Scientist: A tryptophan sits on one of the helices in this site. What surrounds it, and what does a nanobody make of that surface? The target is an antitoxin SocA-like Panacea domain-containing protein.

Target sequence: MPELQPAYPAEKVANRLLDLAARDGRLLTHMQLQKLVYFAHGLSLGLHGRRLIANNFHAWPHGPVAPQLYTRLEGYGAAPIDRPLPDPLPDVLLDEDAAEVIERTYAAYGHMDGWELRAISHLPGSPWATVDEQEKFGPIPDALTERYYREQLRVANTLPHMD

Starting nanobody: QVQLVESGGGLVQPGGSLRLSCAASRSISGLFRLGWYRQAPGKERESVASHVNGRVTLYADSVKGRFTISRDNAKNTVYLQMNSLKPEDTAVYYCTTSDLRRGEYSWGQGTQVTVSS

This is the structural model for those sequences.
């Protein structure tokens, strides 16, 4: 049987994303960070069938939001986030699969502006759009997110690499 | 790992047009995102246009209706058609790609666009 891997607090994944941006000489905004954390969670579900983020996501007006992470970040407003968030589990390390998923998420999405990331989260047929149509601010089920990301990955793989 | 080379920038009068090209060193047909950013003097870099997952095209509000991103997969080339140019469009324009399968992100060197009388 495959081993189950732990899910992590949103803050821990967020801190890895902030660190990746800092290595590029960049700071992320609240809008960017919320979307990147959700996209990492979705990519983990699509690639591995695995929850990356222990927190639940909800379909808020500007896209998927983990409310606890929102509370950590609301004080920044639109300003860049310039320090790590308090990590509720500082002694728990990201495993190799989680770290790779976060890095892949950053590579795919991390240089996009907040408005662009918001727009991607709102696409027709997206998990956010599906929930928003049924229940404003409703929880976004992992099963829905997993199905969506499996399809996104299938499309990305339909044209073989020619090198 | 993907190398990107932009061309087509230059000096143009307000109301004019330019077409930027971005030649890629590898196939672009499977890339997650093909995009154009710009950076004006003294300002932060901003995304102006992107084509995501082969399915959707996004534009910044400041360029909607004036700019069109497109691509030619056979030539591994991404384009930005810029019409009705304004002085506010003056910037260095960068082509970018993201590859979800490889976990890679690439930038070109940029091409200068200057809109002035």
């Amino acid at each position: 049987m495959p081993e189950l891997q732990p899910a992590y607090p949103a803050e821990k994944v967020a801190n890895r994303l902030l660190d990746l941006a800092a290595r590029d000489g960049r700071l992320l905004t609240h809008m960017q960070l919320q979307k990147l954390v959700y996209f990492a969670h979705g990519l983990s579900l699509g690639l591995h069938g695995r929850r990356l983020i222990a927190n639940n996501f909800h379909a808020w007006p500007h896209g998927p939001v983990a409310p606890q992470l929102y509370t950590r970040l609301e004080g920044y407003g639109a300003a860049p986030i310039d320090r790590p968030l308090p990590d509720p589990l500082p002694d728990v390390l990201l495993d190799e699969d989680a770290a790779e998923v976060i890095e892949r998420t950053y590579a795919a999405y991390g240089h996009m502006d907040g408005w662009e990331l918001r727009a991607i989260s709102h696409l027709p047929g997206s998990p956010w759009a599906t929930v928003d149509e049924q229940e404003k601010f409703g929880p976004i089920p992992d099963a829905l997110t997993e199905r969506y990301y499996r399809e996104q990955l299938r499309v990305a793989n339909t044209l073989p690499h020619m090198d | 790992q993907v190398q990107l080379v932009e061309s087509g920038g230059g000096l143009v009068q307000p109301g004019g047009s330019l077409r930027l090209s971005c030649a890629a060193s590898r196939s672009i047909s499977g890339l997650f995102r093909l995009g154009w950013y710009r950076q004006a003097p003294g300002k932060e870099r901003e995304s102006v246009a992107s084509h995501v997952n082969g399915r959707v095209t996004l534009y910044a509000d400041s360029v909607k209706g004036r700019f069109t991103i497109s691509r030619d997969n056979a030539k591994n080339t991404v384009y930005l058609q810029m019409n009705s140019l304004k002085p506010e469009d003056t910037a260095v324009y960068y082509c970018t790609t993201s590859d979800l399968r490889r976990g890679e992100y690439s930038w070109g060197q940029g091409t200068q666009v200057t809109v002035s009388s």

Colleague: That is the target's W115, numbering sequentially along each chain, with no antibody scheme. The binder's framework and CDR2 cover it and the target's nearby E116, A119 and I120. CDR1 lies against target Y109 and M112, while CDR3 reaches target L43, A107, A108 and L153. All structures and outcomes here are computed predictions, not measurements.

Scientist: Each step is compared with the working design, the best so far. Is R33G+G103F in the binder worth it?

Colleague: Probably not; binding is predicted to fall. R33 in CDR1 forms a salt bridge with target E116 and rests against M112, and glycine keeps neither contact. In CDR3, F103 meets target E100, E103 and R104, where glycine only grazed the surface. The lost charge pair is a plausible cause, though the substitutions aren't tested separately.

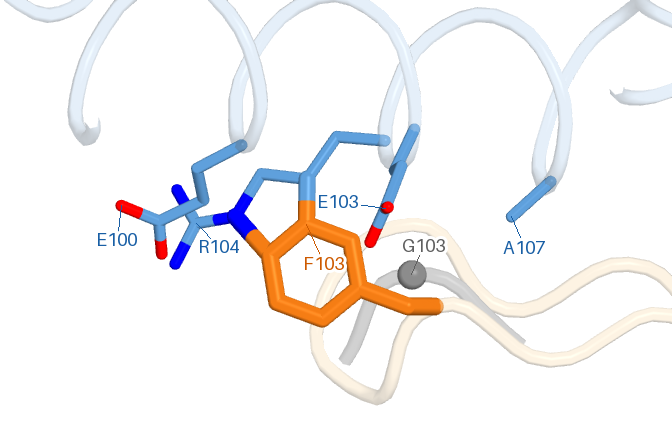
G103F near target E100, E103, R104 and A107, with the old side chain gray, the new one orange and target residues blue. Dashes in these pictures mark polar contacts in a single prediction; the description keeps to bonds found in a majority of the models.

Scientist: Does the binder bind better with R26K+S98W?

Colleague: No, it is predicted to be far worse, with no reliable placement on the target. Binder R26 in CDR1 has no lasting contact to lose. S98 in CDR3, however, nestles against target A108 and hydrogen bonds to its backbone. I suspect tryptophan is too bulky there.

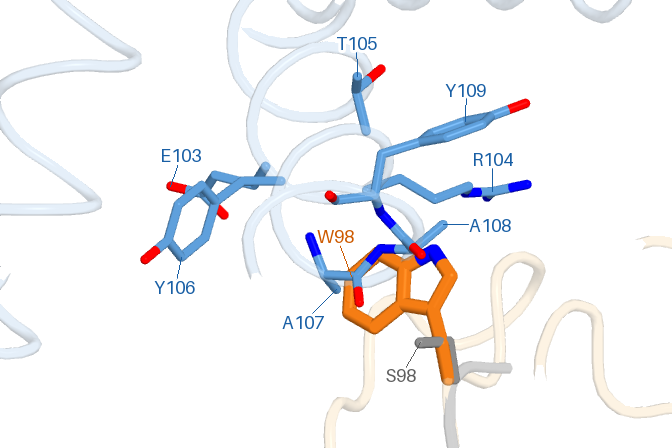
S98W laid onto the earlier design's pose, near target A107, A108 and Y109.

Scientist: Is binding lower or higher after N53V+S98F?

Colleague: Much lower in the prediction, and the pose is again uncertain. Valine can't make the hydrogen bond from N53 in CDR2 to target Q152, and phenylalanine can't make serine's bond to target A108. Position 98 is the common thread with the previous step.

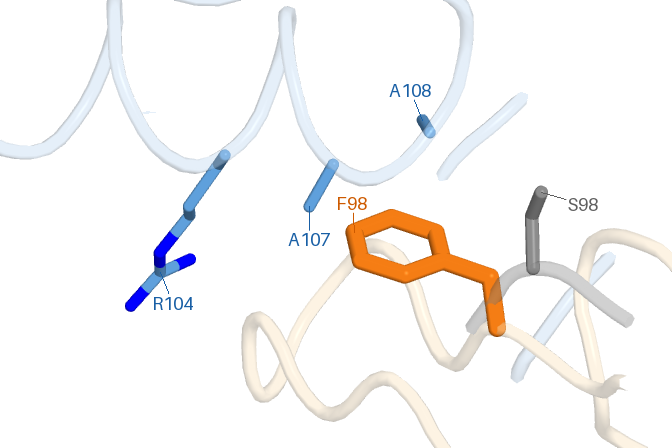
S98F near target R104, A107 and A108.

Scientist: Does G103P+Y105R strengthen or weaken the complex?

Colleague: It is predicted to weaken it. Both are in CDR3. Proline, like glycine, just brushes target R104 and A107. Y105 lies against target A107 and H111; arginine gives up A107 but hydrogen bonds to H111 and forms a salt bridge with target D24. Binder L100 also loses target L43. The new polar bonds may not repay the lost packing, or proline may distort the loop.

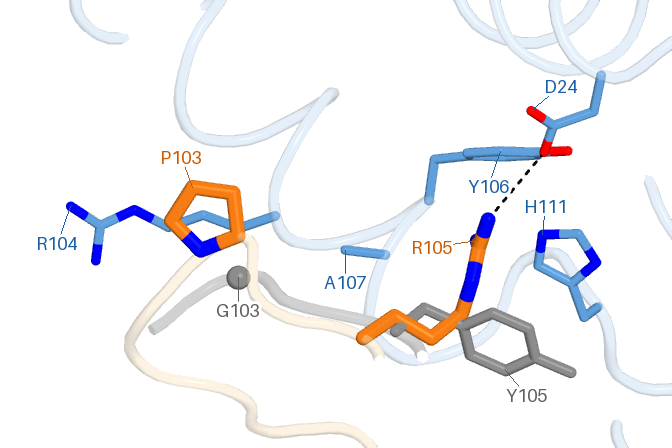
Y105R and G103P near target D24, R104, A107 and H111.

Scientist: Does F32I+S98V sacrifice binding strength?

Colleague: Yes, a great deal is predicted to go, and no dependable pose emerges. The substitutions remove the F32 ring from target Y109 and M112, and the S98 hydroxyl from target A108. Valine is fairly small, so position 98 may need its hydrogen bond as well as a tight fit, though F32I could contribute.

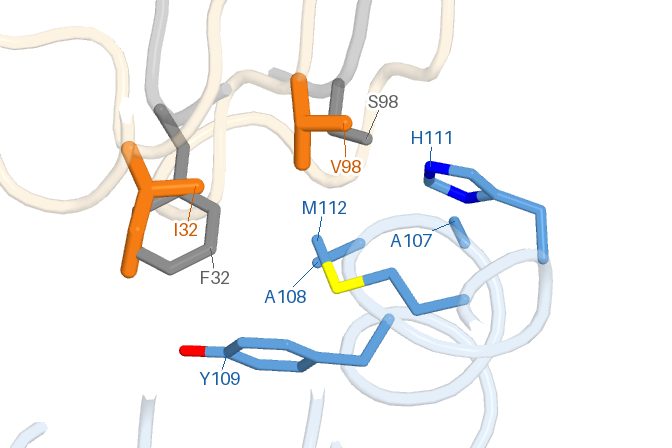
S98V and F32I near target A108, Y109 and M112.

Scientist: What about G30I+V52L? Worth it?

Colleague: Not for binding; no real change is expected. Position 30 in CDR1 only skims target A156 and L159 with either residue. In CDR2, leucine keeps valine's contact with target I120 and extends to L123, while binder F32 loses target M112. That greasy patch seems to accept a longer side chain without obvious benefit.

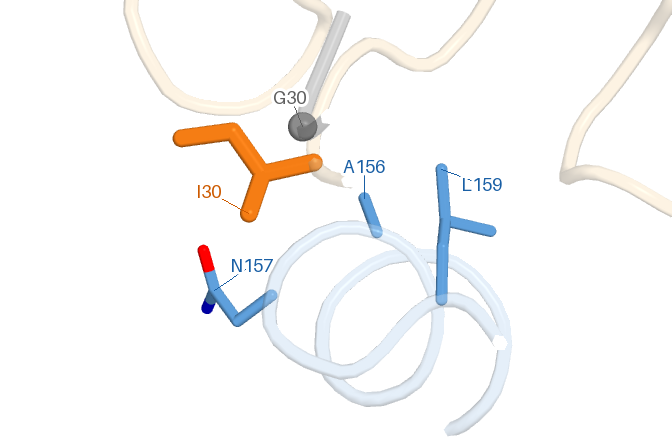
G30I near target A156, N157 and L159.

Scientist: Does it bind better with F32A+R101Y?

Colleague: No, about the same in the model. Alanine loses target M112 but still touches Y109 and picks up A108. Tyrosine in CDR3 rests on target N157 as arginine did, and binder N53 gains a hydrogen bond to target Y109. The ring at 32 looks dispensable here, which casts more suspicion on S98V in the earlier pair.

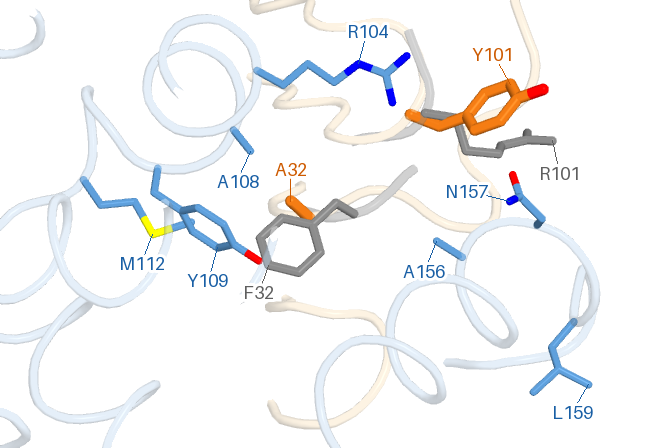
R101Y and F32A near target A108, Y109, M112 and N157.

Scientist: Is binding lower or higher after S29V+T57S?

Colleague: Higher, by prediction, so this becomes the working design. S29 in CDR1 only grazes target L159, and valine has no lasting contact. Neither threonine nor serine at 57 in CDR2 has one either. The contacts don't explain the gain.

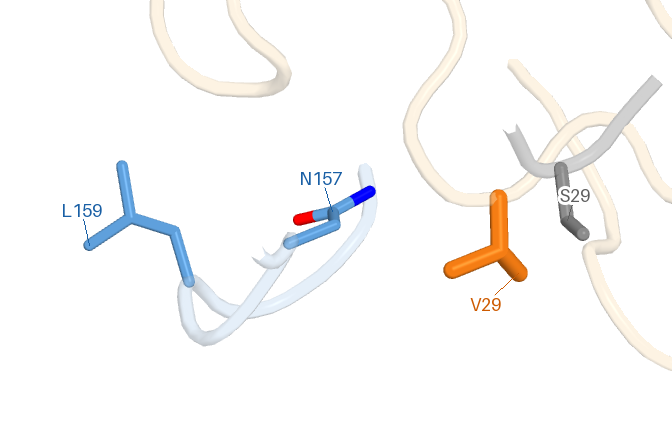
S29V near target N157 and L159.

Scientist: Does R33E+S57A strengthen or weaken the complex?

Colleague: The prediction is that it weakens it. Position 57 stays clear of the target. Glutamate at 33 still touches target M112 and hydrogen bonds to H111, but it replaces the salt bridge to E116 with a like charge nearby. Binder Y37 also loses its bond to the target's H111 backbone. Together with R33G, this suggests that E116 favors a positive partner.

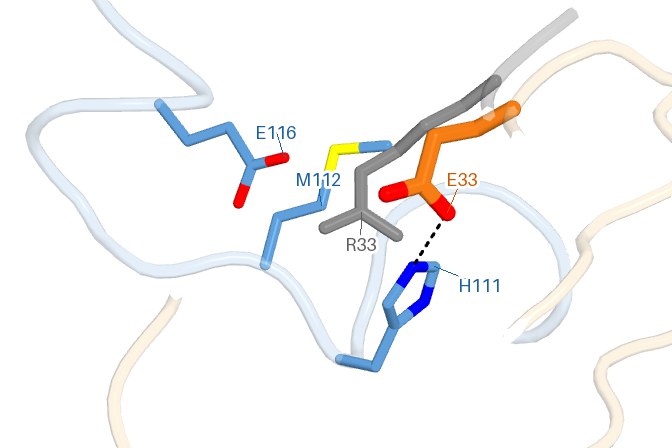
R33E near target H111, M112 and E116.

Scientist: Does S57R+R101K sacrifice binding strength?

Colleague: No, predicted strength is preserved, though not improved. Arginine at 57 reaches the target's tail, hydrogen bonding to H161 and forming a salt bridge with D163. R101 in the working design has a backbone hydrogen bond to target R104, which lysine merely brushes. The effects may cancel, or bonds to a chain end may be worth little.

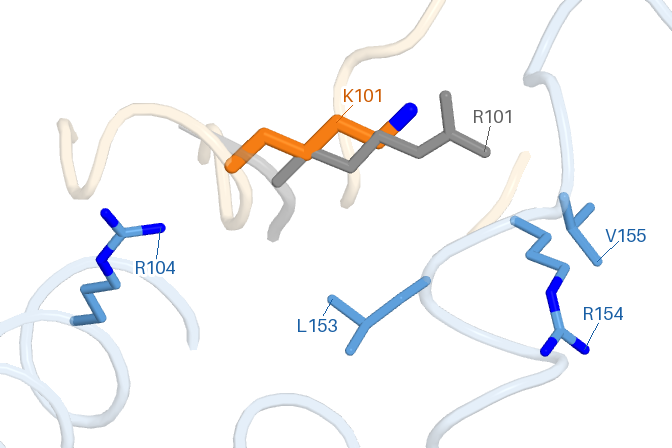
R101K near target R104, L153, R154 and V155.

Scientist: Would S98K+Y105H be worth making?

Colleague: Probably not; binding is predicted to fall sharply, with no trustworthy pose. Lysine puts a long, charged chain where serine fits against target A108, and histidine shrinks the ring lying on target A107 and H111. Aromatic, branched and charged replacements for S98 all share this result, although each comes with another substitution.

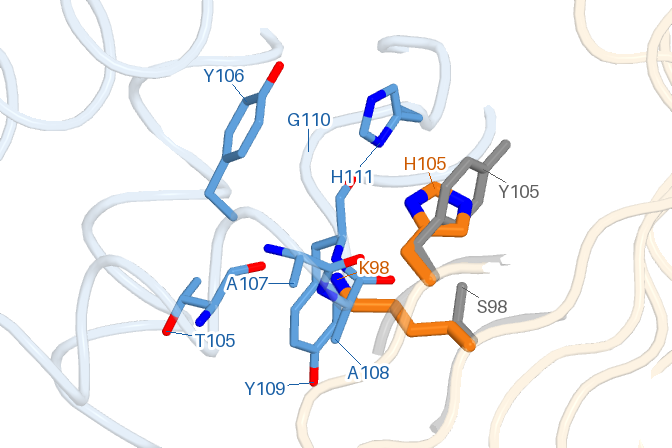
S98K and Y105H laid onto the earlier design's pose, near target A107, A108 and H111.

Scientist: Does it bind better with V52M+L58K?

Colleague: No, worse in the prediction. Methionine spreads from target I120 to A119 and L123. L58, also in CDR2, covers target W115 and A119, and lysine keeps only W115. A charge on this hydrophobic face is my likelier suspect, but methionine isn't cleared.

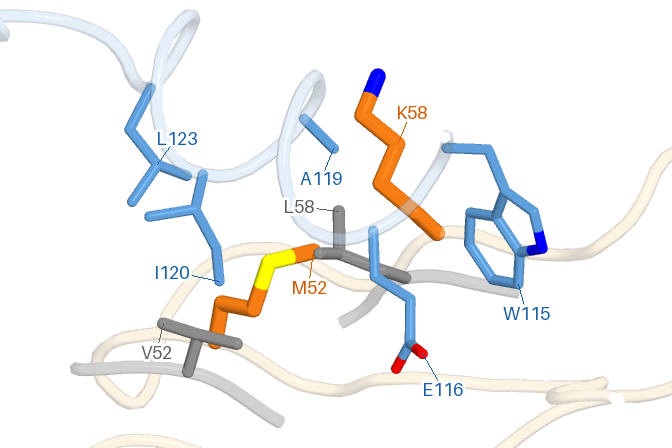
V52M and L58K near target W115, A119, I120 and L123.

Scientist: Is binding lower or higher after G30K+V52I?

Colleague: Neither; it is computed to be essentially the same. Lysine reaches target N157, where glycine has no steady contact, and isoleucine sits on target I120 just as valine does. Both positions seem to allow some latitude.

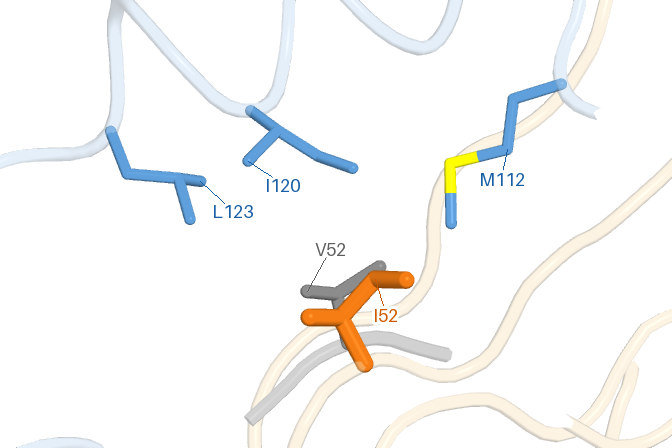
V52I near target M112, I120 and L123.

Scientist: Does F32Y+V56P strengthen or weaken the complex?

Colleague: It is predicted to strengthen it, and both substitutions join the working design. Tyrosine gives up phenylalanine's contacts with target M112 and I120, but stays against Y109 and adds a hydrogen bond to it. In CDR2, proline trades valine's contact with target L123 for P124, while binder V52 and R55 take up L123. The new hydroxyl or a stiffer loop could be responsible.

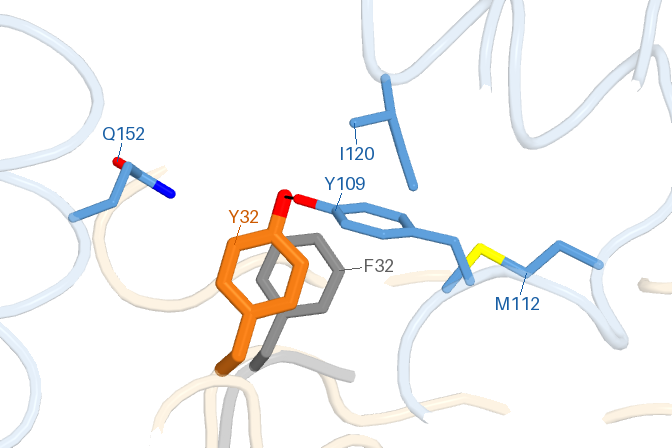
F32Y near target Y109, M112, I120 and Q152.

Scientist: Does S50I+L100Q sacrifice binding strength?

Colleague: Yes, the predicted loss is large. S50 in CDR2 hydrogen bonds to target E116, which isoleucine hardly reaches. L100 in CDR3 sits among target L43, Y109 and L153. Glutamine loses L153, though it hydrogen bonds to target T105 and the F39 backbone. Binder Y32 also loses target Y109, and Y37 its bond to target H111. Each substitution looks mismatched: one is greasy beside a charge, the other polar in a greasy pocket.

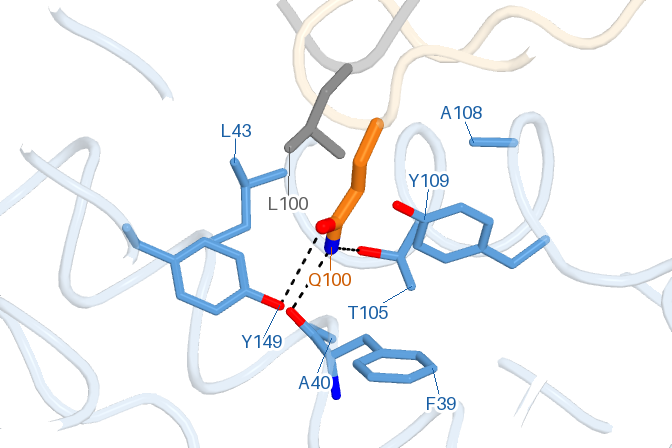
L100Q near target F39, L43, T105 and Y109.

Scientist: And L34V+R55S, is that worth it?

Colleague: Probably, yes. A gain in binding is predicted, and both are kept. Position 34 in CDR1 has no steady target contact either way. Serine at 55 in CDR2 stays against target L123 but gives up arginine's hydrogen bonds to Y148 and Q152. In the framework, Y37 moves from target H111 to D113 and E116, while S47 loses bonds to target W115 and E116. The binder may settle differently, but the contacts don't show which substitution helps.

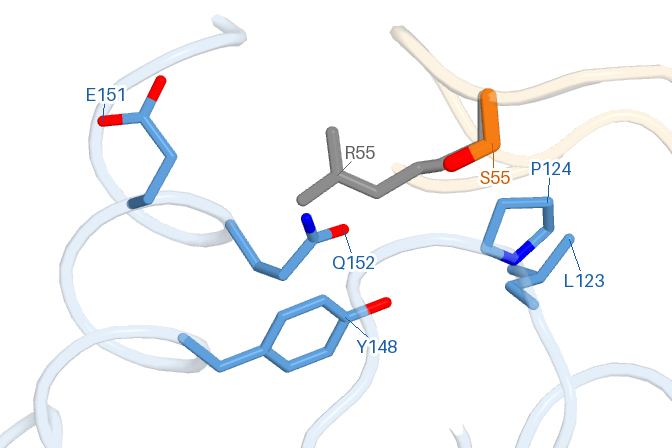
R55S near target L123, Y148 and Q152.

Scientist: Which design comes out best overall?

Colleague: That one, carrying S29V+F32Y+L34V+R55S+V56P+T57S. It is predicted to bind far better than the starting nanobody, and its interface is modelled with confidence.

Final nanobody: QVQLVESGGGLVQPGGSLRLSCAASRSIVGLYRVGWYRQAPGKERESVASHVNGSPSLYADSVKGRFTISRDNAKNTVYLQMNSLKPEDTAVYYCTTSDLRRGEYSWGQGTQVTVSS

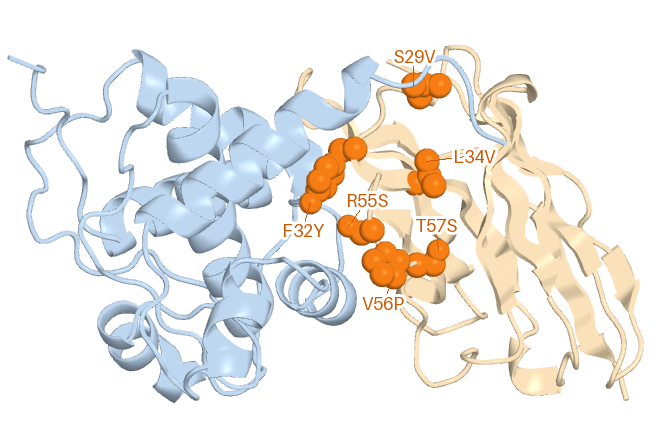
The whole final complex, with the target pale blue, the binder pale orange and side chains that differ from the start as orange spheres.

Scientist: So what does this target want from a binder?

Colleague: The predictions favor polar partners around target E116: a positive R33, with hydroxyls from binder Y37 and S50. They favor the small S98 hydrogen bonding to the target's A108 backbone, and the hydrophobic L100 among target L43, Y109 and L153. Tyrosines suit binder position 32, against target Y109, and position 105, against target H111 and M112. The target's A119, I120, L123 and P124 suit nonpolar side chains at binder positions 52, 56 and 58, with a small serine at 55 alongside. Binder positions 30, 57 and 101 look more forgiving.

With the caution that every substitution is judged in a pair, the predictions argue against enlarging S98, removing or reversing the charge at 33, making 50 greasy, or putting polar or charged side chains at 58 and 100. They also give little reason to chase extra salt bridges at the rim of the site.